The target is a bacterial (S)-ureidoglycine aminohydrolase cupin domain-containing protein.

Target sequence: MPVPPVVSFQDPLPDAESYRPDAAKVLAGDPVQQVANVFSSADGRFNCGVWSGEPGKWRVSFSENEFCRLLEGVLIVTADDGPARTFRAGDAFVMPAGFEGTWEVVERATKLYAVYE

Starting minibinder sequence: SEEEREFRRRVRRALRRMERALERRLDKLRERGIEFEVEVEPEILSEHRVRMVAIVRAEEENGDGYYILTIRLYYILDQQRLFVNIQKEEYRYD

Co-folded model of the target and the binder:
Amino acid sequence: MPVPPVVSFQDPLPDAESYRPDAAKVLAGDPVQQVANVFSSADGRFNCGVWSGEPGKWRVSFSENEFCRLLEGVLIVTADDGPARTFRAGDAFVMPAGFEGTWEVVERATKLYAVYE
Amino acid sequence: SEEEREFRRRVRRALRRMERALERRLDKLRERGIEFEVEVEPEILSEHRVRMVAIVRAEEENGDGYYILTIRLYYILDQQRLFVNIQKEEYRYD
């Protein structure tokens, strides 16, 4: 059985998938997002890649844990019953499963992500 | 129950989005005139996650072989997020 290869984010990225949140969830702007997924485990529980987003604000619900490393831009993440948190290039954070609130892209942002169920 | 009906509706919407993403990739092959066959299998993995796997067998343009694209699409229902992963394996005719 062959040893699976190491997967590098520095290799050429795959074609991105572009999408928008449902219109009912959008609070401001036109937060077009793009995802270039680099790796998925065979069971689909682990997914990692590169995300980018245009300025805007929308409601989010997280059913899975997501590690994020912000490379460019400015994000504000606000829980429904809690404070806003601002993240900038170089910051790392986790979106825990169960989170309900809003995400706002203040400046066009790019992040590395790893999502695990 | 109404919960089961709503879940099925969410799954159907997810599958339609995954199918559109798959078709965009197959259209690139068609635009290049590449001959291929495809088999698609959807699967509900959990109450939160749906998978679609497409196995594409395509002829190399120069006639020297064929390749298999395994396109795995994963959709997280609550987050409405789609992940696409493509693996290519090349084979030569002797």

Every structure and every effect on binding described here is a computational prediction, not a measurement.

## Round 1: position 49

Mutating the binder from R to E at position 49 gives a large predicted loss. On strand 2, R49 forms a salt bridge with the target's E117 and a hydrogen bond to its G44 backbone. The mutant cannot be placed reliably on the target, plausibly because glutamate turns attraction to E117 into repulsion. The starting sequence remains the working design.

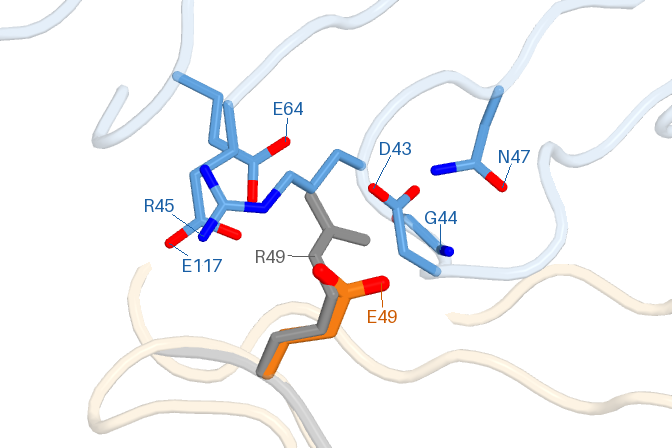
R to E at position 49, overlaid on the earlier pose, with the old side chain gray, the new one orange, and target residues including G44, E64 and E117 blue. Only one of the repeated predictions is pictured each time, with dashes for its possible hydrogen bonds; the text goes by what most predictions agree on, which may be fewer bonds.

## Round 2: position 80

Q to G at position 80, on strand 4, is predicted to be neutral. The hydrogen bond to target D22 disappears, as do some contacts elsewhere, while binder D78 picks up contacts with target K25 and S61. These changes may offset one another. The glycine is not kept.

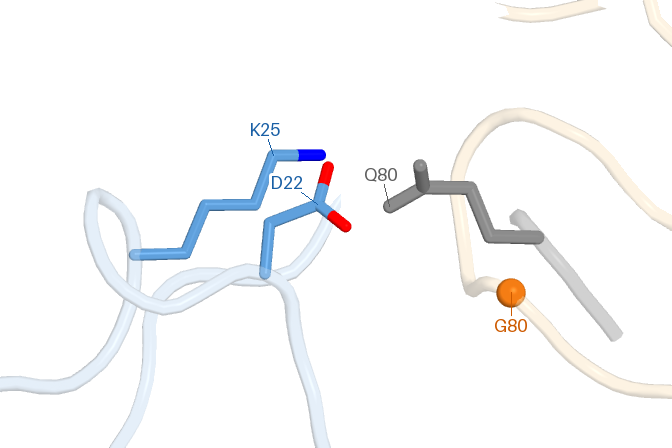
Q to G at position 80, beside target D22 and K25.

## Round 3: position 83

F to L at position 83 makes a better predicted binder. From strand 4, phenylalanine lies against target V35, N37, N47 and Y113, whereas leucine rests on the asparagines alone. Some contacts elsewhere go, but binder R49 gains a hydrogen bond to target N47, and binder D78 one to target S63. The smaller side chain may let these neighbours settle more favorably. L83 enters the working design.

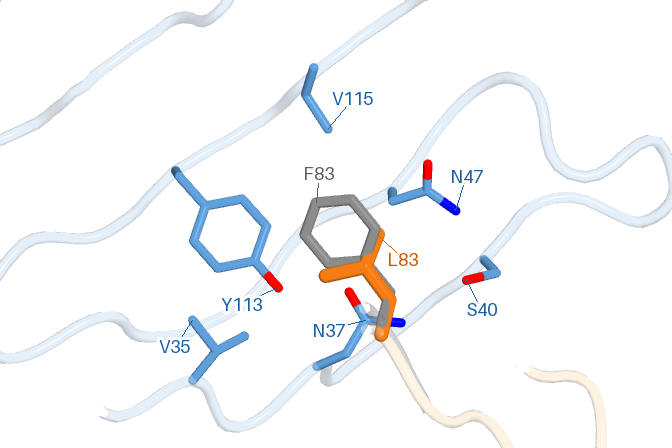
F to L at position 83, among target V35, N37, N47 and Y113.

## Round 4: position 17

R to M at position 17, in helix 1, is predicted to be tolerated, with no real gain. Arginine leans on target Y19, while methionine finds no lasting partner. Binder N85 meanwhile trades packing against target S40 for hydrogen bonds to S40 and N37. The arginine's contact appears dispensable, and the working design is unchanged.

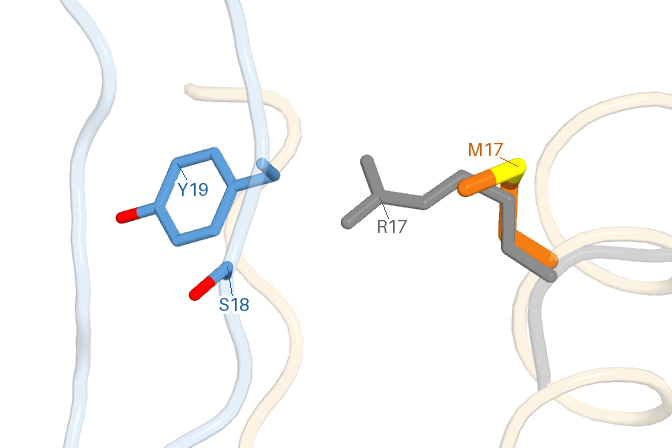
R to M at position 17, near target S18 and Y19.

## Round 5: positions 25, 49 and 76

R to L at position 25, R to L at position 49 and I to A at position 76 are together predicted to be severely damaging. No dependable binding pose emerges. The leucines cannot replace the salt bridges from binder R25, in helix 1, to target E17, or from binder R49 to target E64 and E117. The binder's I76, on strand 3, only grazes the target, so lost positive charge is the likelier cause, though the effects are not separated. None of the mutations is kept.

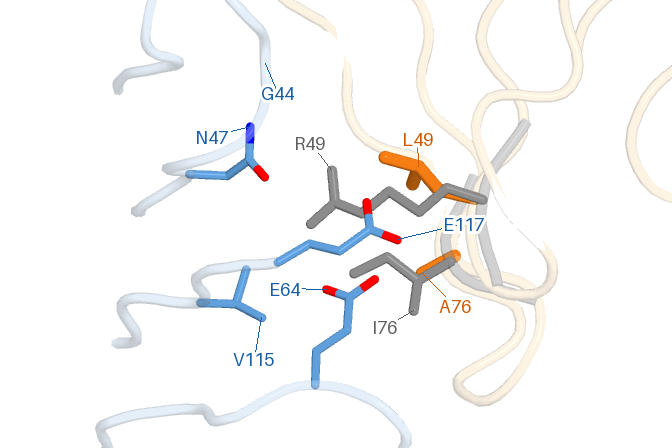
R to L at position 49 and I to A at position 76, overlaid on the earlier pose near target E64, V115 and E117.

## Round 6: positions 21, 49 and 78

With A to L at position 21, R to M at position 49 and D to P at position 78, the binder is predicted to bind far more weakly. Its placement becomes uncertain. In the working design, A21 of helix 1 brushes target E17, and loop residue D78 touches target S61 and hydrogen-bonds to S63. Proline cannot make that side-chain bond, and methionine offers length without arginine's charge. Any of the three could contribute, and all are discarded.

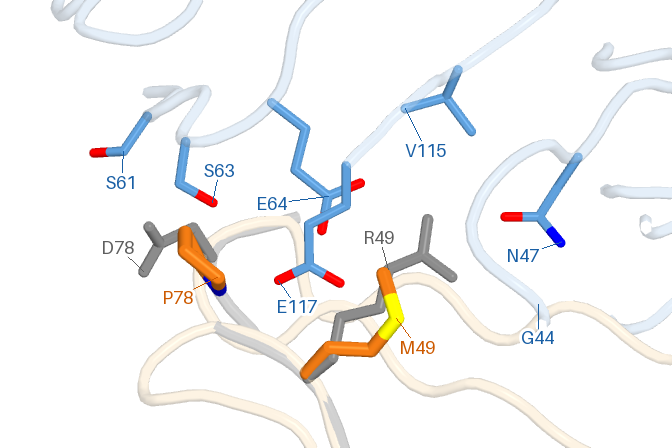
R to M at position 49 and D to P at position 78, overlaid on the earlier pose near target S61, S63, E64 and E117.

## Round 7: positions 28, 76 and 83

K to E at position 28, I to S at position 76 and L to F at position 83 yield a poorer predicted binder. In helix 1, a salt bridge to target D15 becomes a close pairing of negative charges. The serine gains a hydrogen bond to target E64 and the phenylalanine regains target Y113, but binder R49 loses its bond to target N47. Round 3 suggests that phenylalanine accounts for some of the loss, and repulsion may add to it. The working design stands.

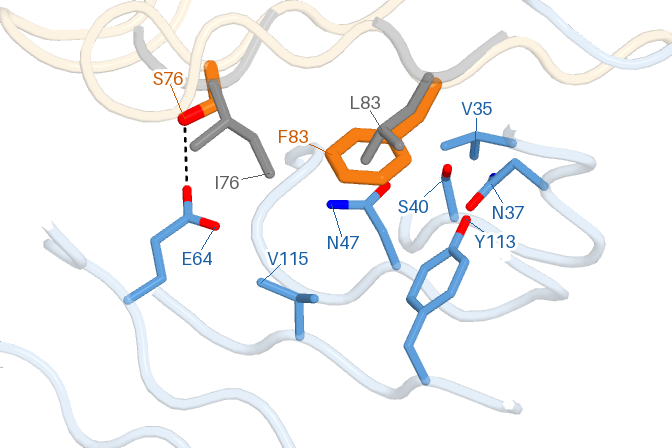
L to F at position 83 and I to S at position 76, with target N37, N47, E64 and Y113.

## Round 8: positions 17, 48 and 80

The combination of R to H at position 17, H to K at position 48 and Q to S at position 80 is predicted to be deleterious. Binder position 17 loses contact with target Y19. At loop position 48, the hydrogen bond to target S63 shifts to that residue's backbone. The new serine still bonds to target D22, but no longer to its backbone. These modest changes do not single out a cause, and the set is dropped.

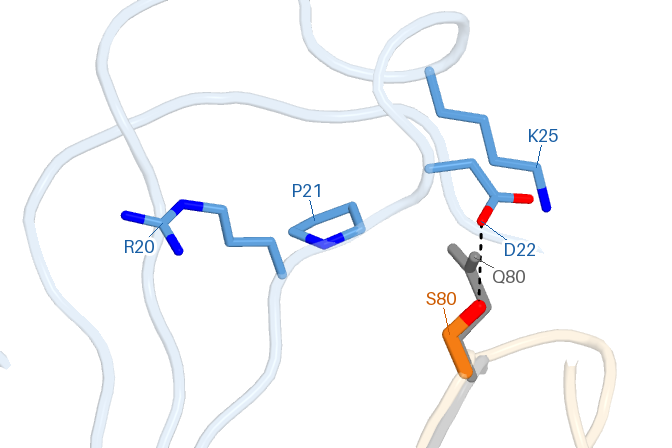
Q to S at position 80, beside target R20, P21, D22 and K25.

## Round 9: position 28

K to R at position 28 leaves predicted binding about the same. Both side chains form a salt bridge with target D15, suggesting that either positive residue serves here. Binder R17 loses its contact with target Y19 at no evident cost. The working design keeps lysine.

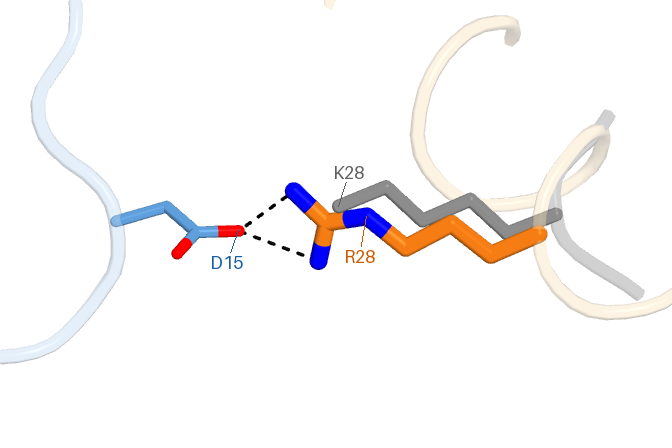
K to R at position 28, opposite target D15.

## Round 10: position 84

A predicted loss follows from V to H at position 84, on strand 4. Valine sits against target E17. Histidine keeps that contact, adds a hydrogen bond to it and reaches target D15, while binder R17 and N85 shift their contacts. The added interactions do not explain the loss, although valine's strong preference for strands may matter. Valine stays.

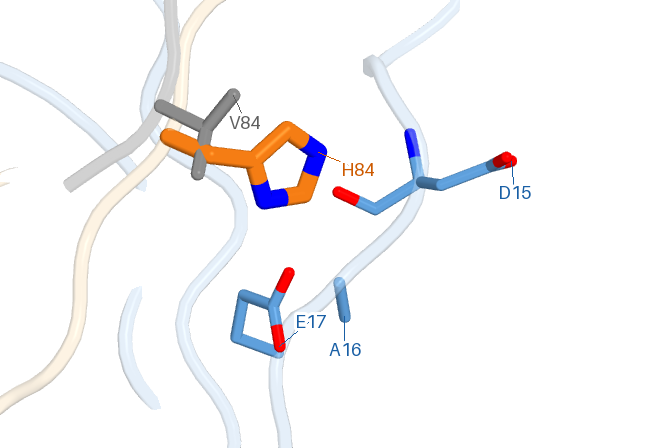
V to H at position 84, alongside target D15, A16 and E17.

## Round 11: position 83

L to Y at position 83 is predicted to be strongly deleterious. Like phenylalanine, tyrosine extends beyond target N37 and N47 to V35 and Y113. The hydrogen bonds from binder R49 to target N47 and from binder D78 to target S63, which arrive with leucine, both disappear. An aromatic ring may be too bulky for the best fit, and accommodating the hydroxyl may cost more still. Leucine is retained.

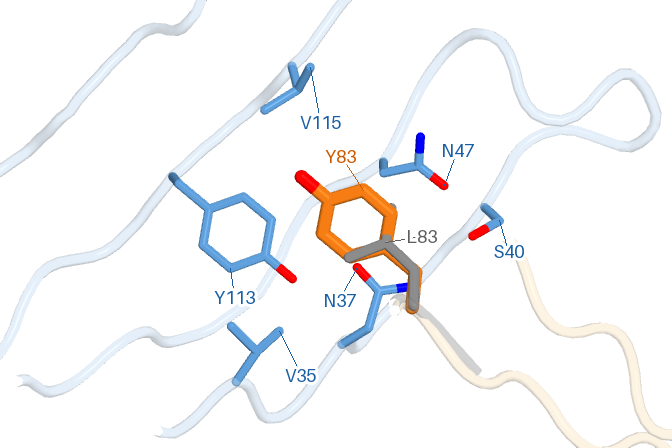
L to Y at position 83, among target V35, N37, N47 and Y113.

## Round 12: positions 17, 78 and 80

R to G at position 17, D to G at position 78 and Q to F at position 80 are jointly predicted to be neutral. Binder G17 makes no lasting contact, and G78 gives up the bond to target S63 while pairing backbone to backbone with target S61. Phenylalanine exchanges hydrogen bonding to target D22 for packing across P21, D22, K25 and W58. Gains and losses may cancel, and nothing is carried forward.

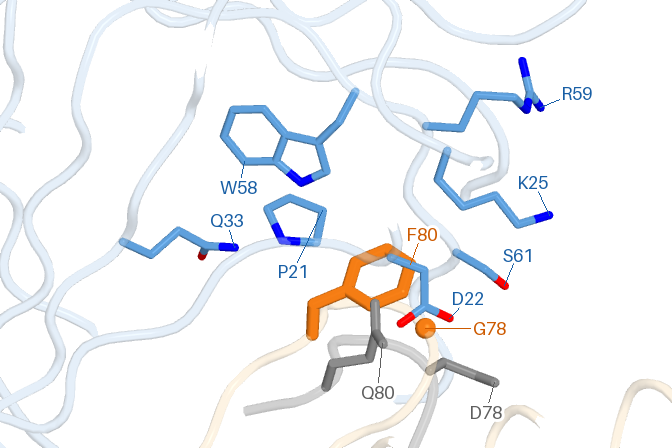
Q to F at position 80 and D to G at position 78, with target P21, D22, K25, W58 and S61.

## Round 13: position 82

With L to N at position 82, on strand 4, the binder is predicted to bind more tightly. Leucine presses against target E17, whereas asparagine only skims E17 and V35. No strong new contact accounts for the gain. One possibility is that a polar side chain suits the charged E17 better than a hydrophobic one that shields it from water. N82 joins the working design.

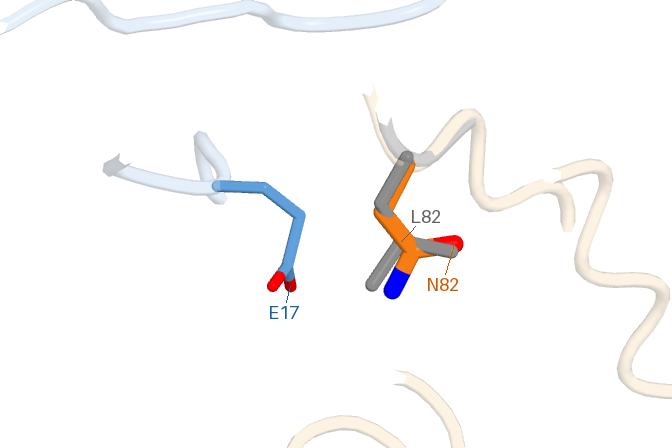
L to N at position 82, next to target E17.

## Round 14: positions 45, 48 and 80

L to E at position 45, H to N at position 48 and Q to F at position 80 are together predicted to be advantageous. The asparagine hydrogen-bonds to target E64 as well as S63. The phenylalanine gives up a bond to the target's D22 backbone and spreads over its Y19, P21, D22 and K25. On strand 1, where leucine has no steady partner, glutamate comes near the like-charged target E117.

The new hydrogen bonding and ring packing are plausible sources of the gain, but neither is isolated, and binder F80 also appears in the neutral set of round 12. All three mutations pass into the working design.

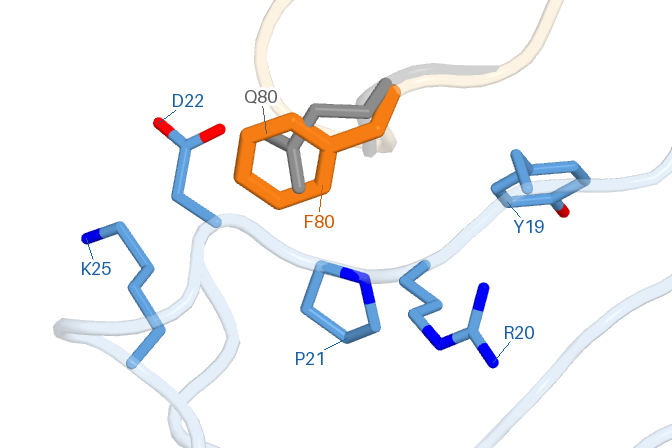
Q to F at position 80, beside target Y19, P21, D22 and K25.

## Round 15: positions 21, 49 and 84

A to Y at position 21, R to Y at position 49 and V to Y at position 84 produce a much poorer predicted binder. The complex cannot be modelled with confidence. Binder A21 and V84 both lie by target E17, where two large rings could crowd each other. Losing the salt bridges and hydrogen bonds of binder R49 could also be enough. The working design is unaltered.

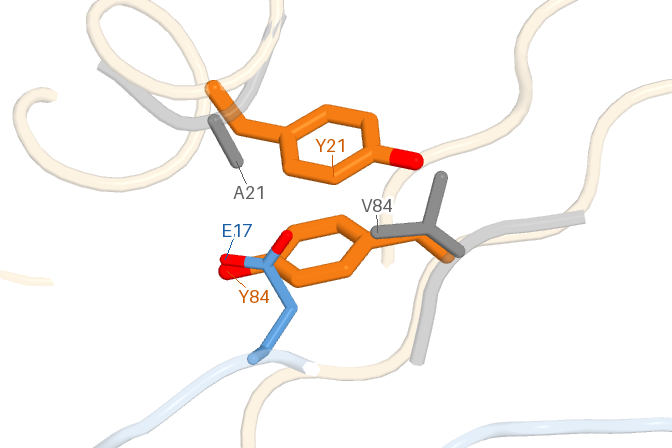
V to Y at position 84 and A to Y at position 21, overlaid on the earlier pose near target E17.

## Round 16: positions 25, 48 and 82

R to Y at position 25, N to H at position 48 and N to L at position 82 bring a large predicted loss. Tyrosine hydrogen-bonds to target E17 but lacks arginine's salt bridge there and its bond to the target's D15 backbone. Histidine merely rests on target S63, without the bonds to S63 and E64, and binder R49, D78 and Q79 also lose hydrogen bonding. Leucine returns against target E17, reversing round 13. The damage may well be shared, and none of the three is kept.

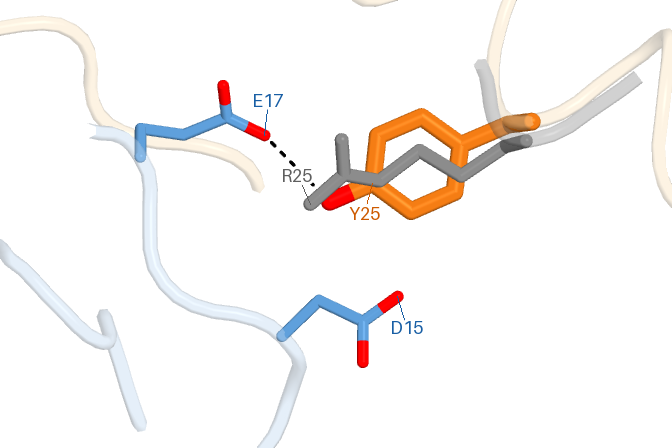
R to Y at position 25, facing target D15 and E17.

## Round 17: position 74

Y to R at position 74, on strand 3, is predicted to be highly damaging. Tyrosine lies against target G44, and the mutant has no trustworthy pose. A flat ring probably suits the backbone exposed at a glycine better than a flexible, charged chain, which might also repel binder R49 at the same loop. Tyrosine remains.

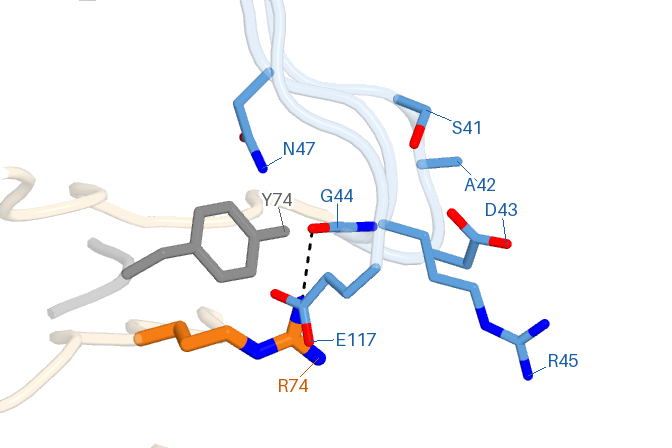
Y to R at position 74, overlaid on the earlier pose near target A42, D43, G44 and R45.

## The resulting design

The best design overall is the working design from round 14, a far better predicted binder than the start, with a confidently modelled interface. It carries L to E at position 45, H to N at position 48, Q to F at position 80, L to N at position 82 and F to L at position 83.

Final sequence: SEEEREFRRRVRRALRRMERALERRLDKLRERGIEFEVEVEPEIESENRVRMVAIVRAEEENGDGYYILTIRLYYILDQFRNLVNIQKEEYRYD

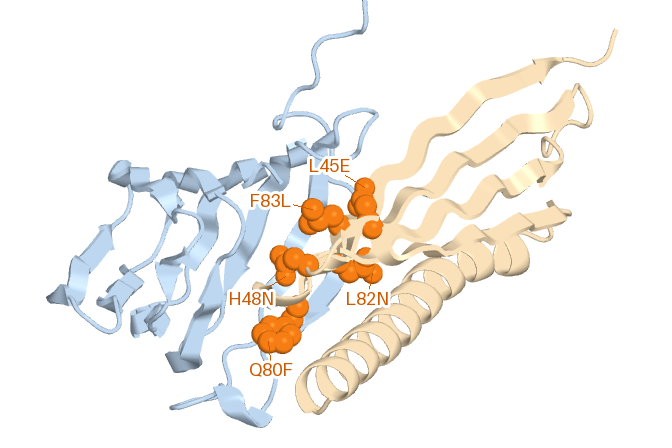
The whole final complex, with the target pale blue, the binder pale orange and the side chains that differ from the start as orange spheres.

## What this target wants

The predictions favor positive side chains facing the target's acidic patches. Binder R49 is the clearest case: it reaches target E64, E117, G44 and N47, and every variant lacking it fares much worse, although only glutamate is tested alone. In helix 1, binder R24 and R25 pair with target E17, and either lysine or arginine at position 28 pairs with target D15.

Around these charges, the predictions favor tyrosine at binder position 74, a small polar asparagine at 82, leucine at 83 and valine at 84. A hydrogen-bonding asparagine at 48 and a phenylalanine at 80, covering the target's loop around P21, are supported only as part of a combination. Binder position 17 appears tolerant.

The modelled results argue against removing binder R49, or placing arginine at 74, phenylalanine or tyrosine at 83, or histidine at 84. An acid at 28 is probably also best avoided. Touching more of the target is an unreliable guide, since at positions 82, 83 and 84 the side chain with less contact gives the better predicted binder.